Q: The target is an OmpA-like domain-containing protein from Alphaproteobacteria: MRVNFAFDSAAIALDQKPALRQLCRIMEEMDIKLVRVIGHTDAVGGAAYNQQLSMLRAKEVTRFFADECHIALERLEAVGVGEQFLLNSGNPKADENRRVEFQAVS

The starting nanobody, numbered sequentially along its chain, is: QVQLVESGGGLVQAGGSLRLSCAASGSIFDIILMGWYRQAPGKERELVAAIFLETFIKYADSVKGRFTISRDNAKNTVYLQMNSLKPEDTAVYYCNFVAQTLGGGGNRLRDYWGKGTPVTVSS

A model of the two together, with the target as the first chain:
Amino acid sequence: MRVNFAFDSAAIALDQKPALRQLCRIMEEMDIKLVRVIGHTDAVGGAAYNQQLSMLRAKEVTRFFADECHIALERLEAVGVGEQFLLNSGNPKADENRRVEFQAVS
Amino acid sequence: QVQLVESGGGLVQAGGSLRLSCAASGSIFDIILMGWYRQAPGKERELVAAIFLETFIKYADSVKGRFTISRDNAKNTVYLQMNSLKPEDTAVYYCNFVAQTLGGGGNRLRDYWGKGTPVTVSS
Repeated sequence: MRVNFAFDSAAIALDQKPALRQLCRIMEEMDIKLVRVIGHTDAVGGAAYNQQLSMLRAKEVTRFFADECHIALERLEAVGVGEQFLLNSGNPKADENRRVEFQAVS
Repeated sequence: QVQLVESGGGLVQAGGSLRLSCAASGSIFDIILMGWYRQAPGKERELVAAIFLETFIKYADSVKGRFTISRDNAKNTVYLQMNSLKPEDTAVYYCNFVAQTLGGGGNRLRDYWGKGTPVTVSS
């Protein structure tokens, strides 16, 4: 599941923050042990750079949850996977590859 | 251009049942949260039930054991089966999705709300 990012950016766009706040409300009401936030990039640039950028994207979202919603850091895990799991592998440069996904680990 | 369309509301006697549906139209692909809220006249909107990340389900205490939320992933549809209805369940019911859509410049994560479907439970 995805937070949209501009090319070469980890910043969360302002118009996506209301959706993240809605997730925060639900996460606070549910007894979920861990939510994993997974950062992705498109295939533009070097793999090592994209690994670091994807981790930063995941951390920006976990920081948003911790700071805005006061979700305990022990309930959040940031993971960066770079370009390894493209959403649109037919178009490796497509914007939709630049995303953050969510998993729940109980 | 995403629309959520609720259906299944109406007038029902106490003890009866209704099944609400909410289907997403448009270019919605990745749904993180599906939920039902309700708002009675003069009251704040409250959570009724939600599915988070496909498997985590929360119910309001007032509806536990009577209401069941479910989803059909192929149809981008969420359902609320409402059994043993009470006059206190009278409200406008709204569906809510947090989901991603395709748009210019990439996918956008947005919260979407239906227009609401009225449910009236007579005593």

A: Every structure and outcome here is computed, and none is measured.

Q: Is the binder's Ile32→Asn variant predicted to bind more strongly?

A: No, more weakly. The binder's Ile32, in CDR1, rests against target Met1, Leu23 and Phe102. Asn keeps only Met1, adding a hydrogen bond to its backbone. The pose shifts, and binder Leu33 and Tyr37 lose contacts. A polar amide probably suits this greasy patch poorly.

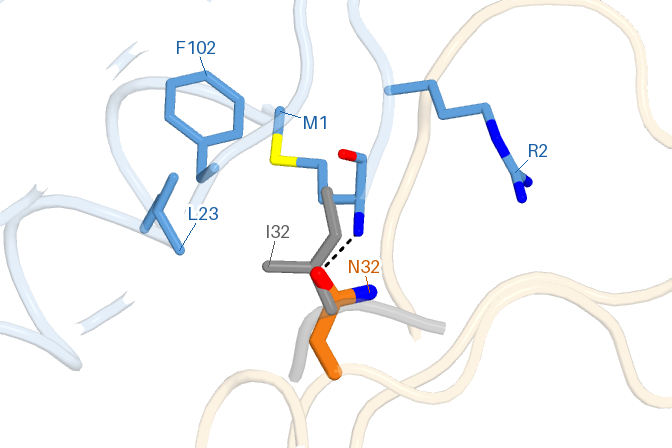
Ile32→Asn by target Met1, Leu23 and Phe102, with the old side chain gray, the new one orange and target residues blue. Dashes in these pictures mark polar contacts in a single prediction; the discussion ignores those that don't recur across predictions.

Q: What verdict would you give Phe56→Glu?

A: Neutral; predicted binding is flat. Phe56, in CDR2, lies against target Ile32, Ala104 and Ser106. Glu keeps the first two, so the ring seems dispensable.

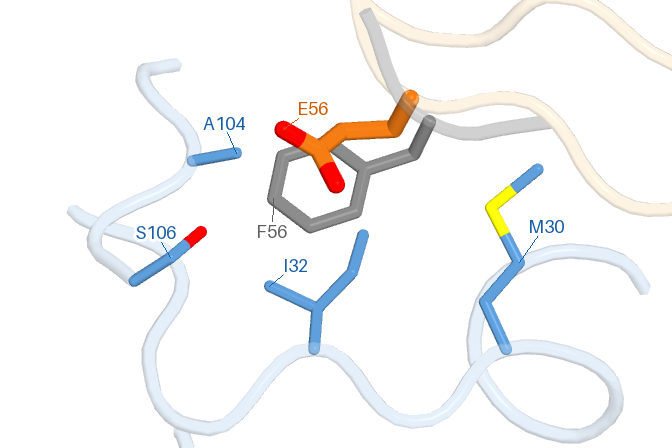
Phe56→Glu by target Ile32, Ala104 and Ser106.

Q: Does Phe56→Asn improve binding, or is it a liability?

A: Neither; it's predicted to be neutral, and the start remains the running best. Asn holds on to target Ile32 and trades Ala104 and Ser106 for Met30. The position apparently tolerates polar side chains.

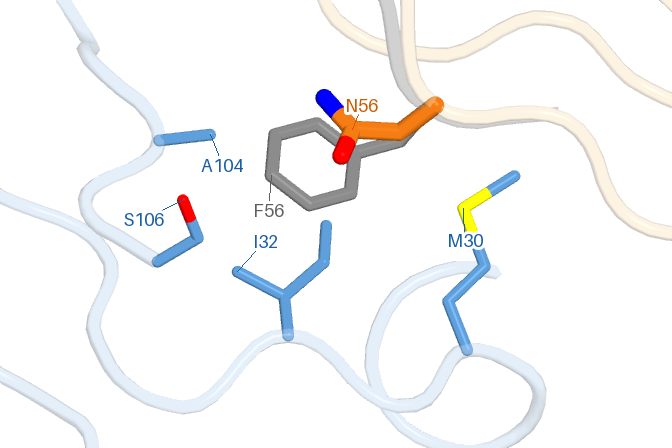
Phe56→Asn by target Met30, Ile32 and Ala104.

Q: Is the Phe52→Arg variant a stronger binder?

A: No, it's predicted to be far weaker. Phe52, in CDR2, nestles among target Ile26, Met27, Met30 and Ile32, while the variant has no reliable modelled placement. Burying a charge among those hydrophobic residues is probably too costly.

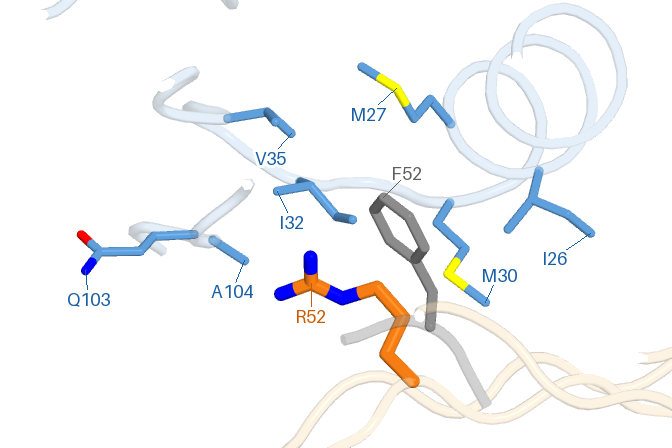
Phe52→Arg overlaid on the earlier pose, by target Ile26, Met27, Met30 and Ile32.

Q: What's the verdict on Phe56→Pro?

A: Unfavourable; computed binding goes down. Pro retains only target Ile32, and binder Phe52 exchanges target Ile26 for Ala104. Since Glu and Asn are tolerated, proline's constrained backbone is a likelier cause than the missing aromatic ring.

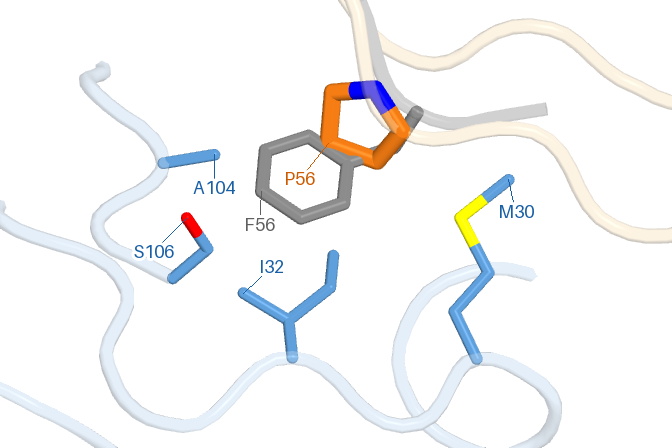
Phe56→Pro by target Ile32, Ala104 and Ser106.

Q: Does Asp30→Thr + Val98→Ala help binding or hurt it?

A: It improves predicted binding and becomes the running best. In CDR1, Asp30's salt bridge to target Arg2 goes, and Thr only grazes Met1 and Arg2. In CDR3, Val98 lies against target Gln22 and Leu23, whereas Ala just brushes Ile26.

The binder settles differently, bringing its Leu33, Ala50 and Phe56 onto target Met30. Its Leu33 leaves target Leu23 and Ile26, and its Tyr37 loses a hydrogen bond to target Gln22. The new seating may explain the gain, but this trial alone cannot separate the swaps.

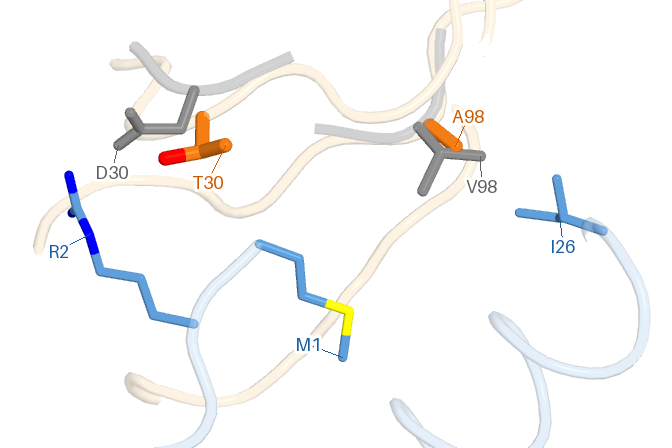
Asp30→Thr + Val98→Ala by target Met1, Arg2 and Ile26, with the old binder overlaid on the new pose.

Q: Is the Asn107→Leu variant a stronger binder?

A: No, it's expected to bind about as well, and Asn stays. Asn107, in CDR3, touches target Gln16, while Leu only skims Ala19. The Gln16 contact seems to matter little in this design.

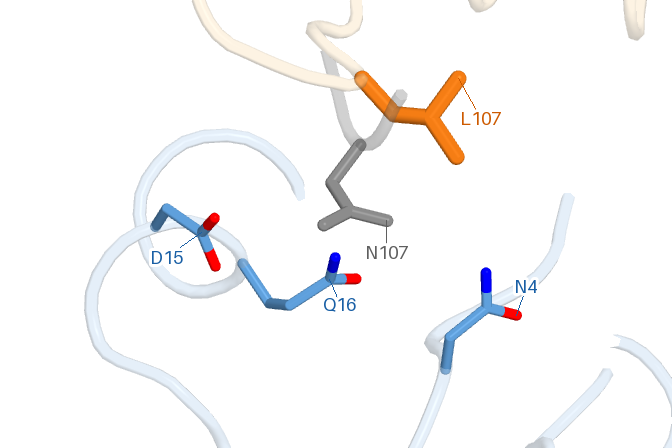
Asn107→Leu by target Asn4, Asp15 and Gln16.

Q: How would you judge Leu53→Tyr?

A: Unfavourable; predicted binding drops steeply. Leu53, in CDR2, fits against target Phe102 and Ala104, and with Tyr no dependable pose emerges. The larger, hydroxyl-bearing ring may not fit there.

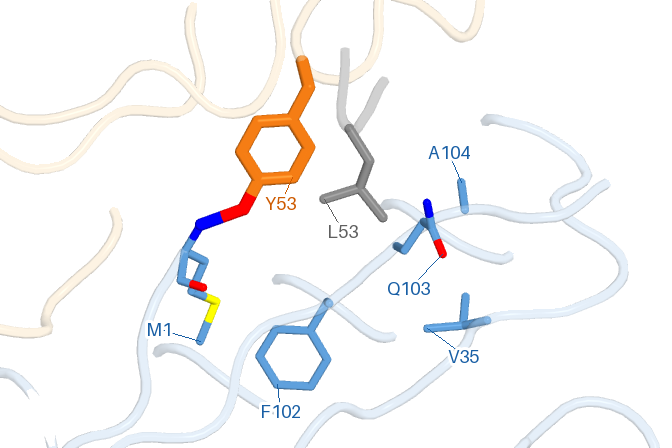
Leu53→Tyr by target Phe102, Gln103 and Ala104.

Q: Is Leu53→Lys + Asn107→Met an improvement or a liability?

A: A severe liability, by prediction. Leu53 meets target Phe102 and Ala104, and Asn107 meets target Gln16, but the variant cannot be placed with confidence. The earlier single swaps cast suspicion on losing the compact, nonpolar Leu53, though neither of these swaps is tested alone.

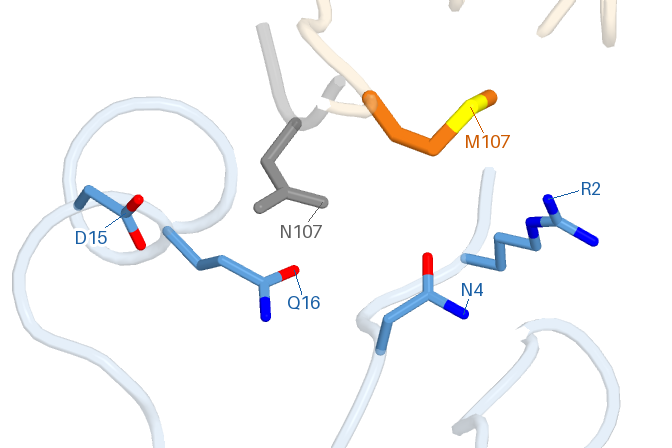
Asn107→Met by target Arg2, Asp15 and Gln16.

Q: Does Phe29→Ile + Phe56→Ile make a stronger binder?

A: No, a much weaker one in the prediction. Phe29, in CDR1, leans on target Arg2, which Ile hardly reaches. Ile56 keeps target Ile32 and Ser106 and gains Ala104 and Val105, but both it and binder Phe52 lose target Met30. These changes don't readily explain so large a drop, and neither swap can be singled out.

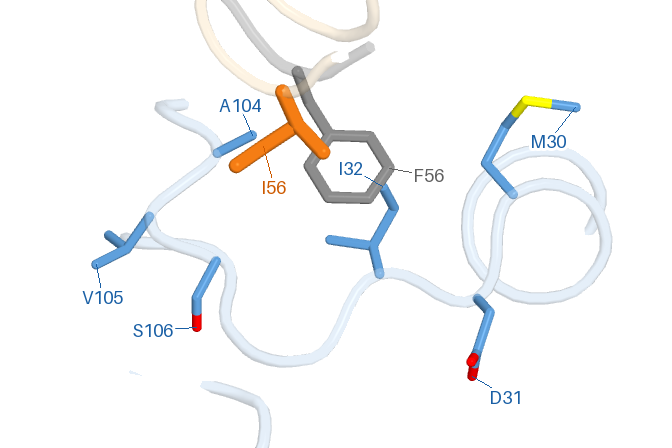
Phe56→Ile by target Met30, Ile32, Ala104, Val105 and Ser106.

Q: What verdict would you give Leu33→Tyr + Phe52→Glu?

A: Unfavourable; computed binding falls sharply. In the running best, CDR1's Leu33 touches target Met30, and Phe52 sits among target Leu23, Ile26, Met27, Met30 and Ile32. The variant has no trustworthy pose. A charge in that cluster is a plausible cause, although the bulkier Tyr33 may contribute.

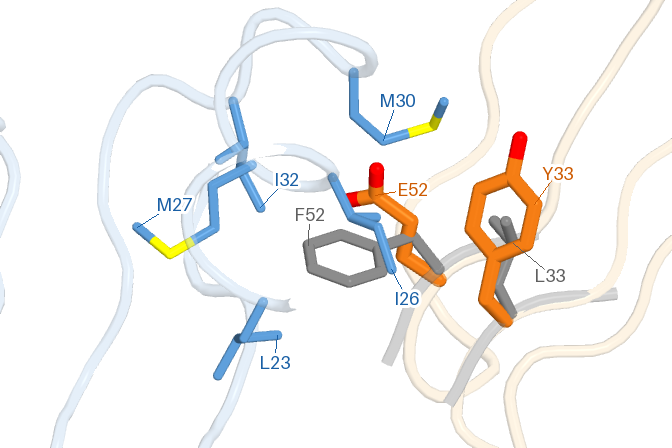
Leu33→Tyr + Phe52→Glu overlaid on the earlier pose, by target Leu23, Ile26, Met27 and Met30.

Q: Does Thr30→Asp improve binding, or is it a liability?

A: It improves predicted binding and is carried forward. Where Thr scarcely reaches target Met1 and Arg2, Asp restores the salt bridge to Arg2, the likely source of the gain. The running best now differs from the start only by Val98→Ala, so that swap earns the credit for the earlier paired improvement.

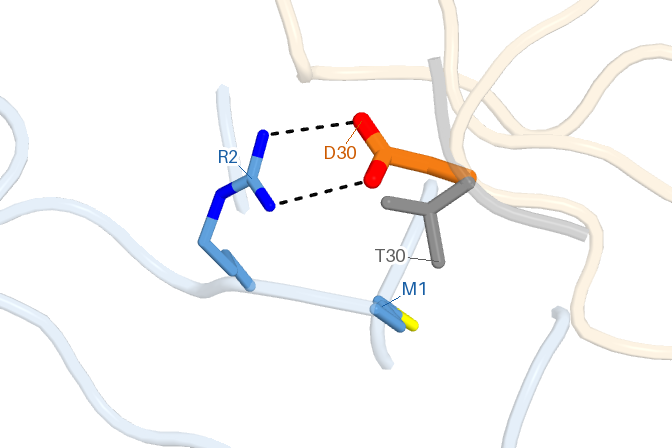
Thr30→Asp by target Met1 and Arg2.

Q: Is the Gly106→Leu variant a stronger binder?

A: Yes, it's predicted to be stronger and becomes the running best. Gly106, in CDR3, has no lasting contact, whereas Leu lies against target Asp15 and Pro18. Binder Asn107 also gains a hydrogen bond to the backbone of target Arg2 and contact with Ala19. Leu probably adds packing against the helix and steadies the loop.

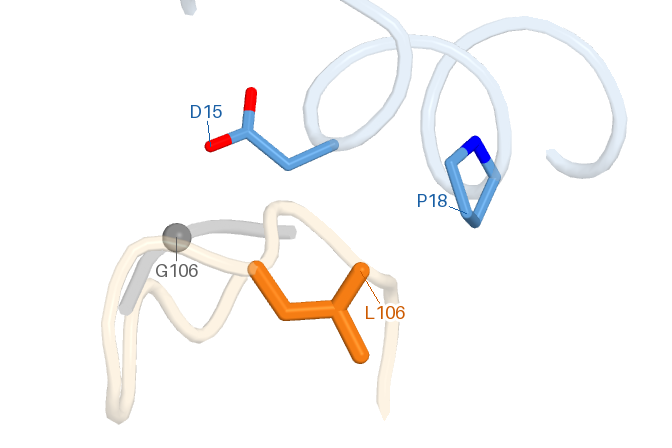
Gly106→Leu by target Asp15 and Pro18, with the old binder overlaid on the new pose.

Q: What's the verdict on Gly105→Asp?

A: Unfavourable; modelled binding goes down. Gly105, in CDR3, grazes target Asp15 and Gln16, while Asp finds no steady partner. Despite some new contacts elsewhere, binder Leu106 loses target Asp15 and Pro18, and binder Asp30 loses its salt bridge. Repulsion from target Asp15 or the loss of glycine's flexibility could be responsible.

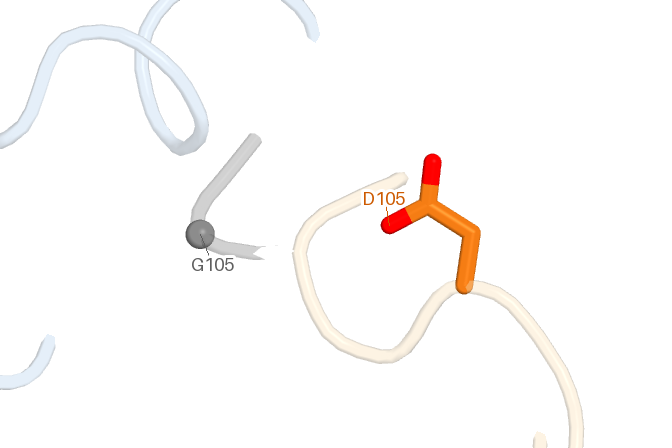
Gly105→Asp, with the old binder overlaid on the new pose and no target residue near enough to draw.

Q: Does Gly105→Glu help, or is it a liability?

A: It's a large predicted liability. Glu also makes no stable contact. Binder Leu106 loses target Pro18, and binder Asn107 loses its links to target Arg2 and Ala19. The same two explanations fit, and two acidic swaps cannot distinguish them.

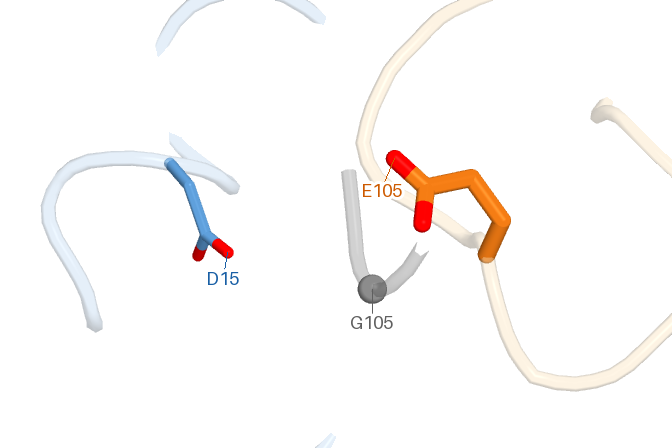
Gly105→Glu by target Asp15.

Q: Does Phe52→Arg make the present running best a stronger binder?

A: No, again it's predicted to be far weaker. Phe52 here contacts target Leu23, Ile26, Met27, Met30 and Ile32, and Arg leaves no convincing pose. The patch seems just as unwelcoming to charge in this seating.

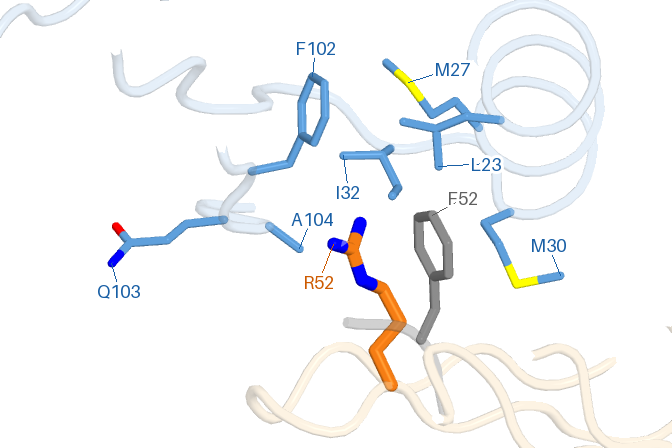
Phe52→Arg overlaid on the earlier pose, by target Leu23, Met27, Met30 and Ile32.

Q: Which design is best overall?

A: The one carrying Val98→Ala + Gly106→Leu, with a confidently modelled interface and far better predicted binding than the start: QVQLVESGGGLVQAGGSLRLSCAASGSIFDIILMGWYRQAPGKERELVAAIFLETFIKYADSVKGRFTISRDNAKNTVYLQMNSLKPEDTAVYYCNFAAQTLGGGLNRLRDYWGKGTPVTVSS

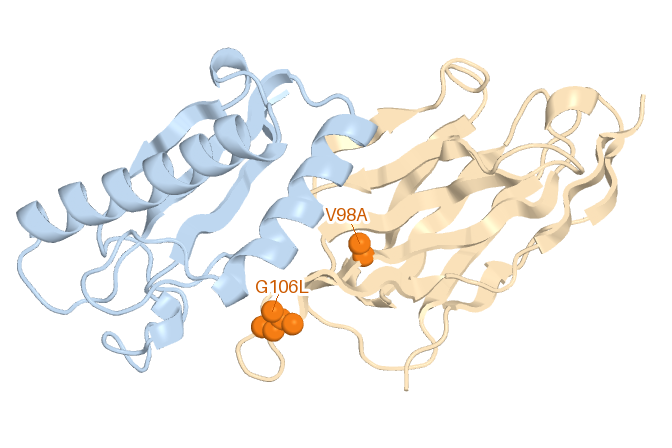
The whole final complex, with the target pale blue, the binder pale orange, and binder Ala98 and Leu106 as orange spheres.

Q: What does this target want from a binder?

A: The predictions favour a hydrophobic centre, with binder Phe52 among target Leu23, Ile26, Met27, Met30 and Ile32. Alongside it, they favour a compact, nonpolar Leu53 against target Ala104, and the binder's own Ile32 against target Met1. Around that centre, they prefer an acidic Asp30 paired with target Arg2, a small Ala98 that seems to let the binder reseat, and Leu106 against target Asp15 and Pro18.

Binder positions 56 and 107 tolerate some single swaps without gain, although Asn107 forms hydrogen bonds in the final design and may be less forgiving there. On the binder, the predictions argue against charge at 52, Tyr and possibly Lys at 53, polar Asn at 32, proline at 56, and acidic replacements for Gly105.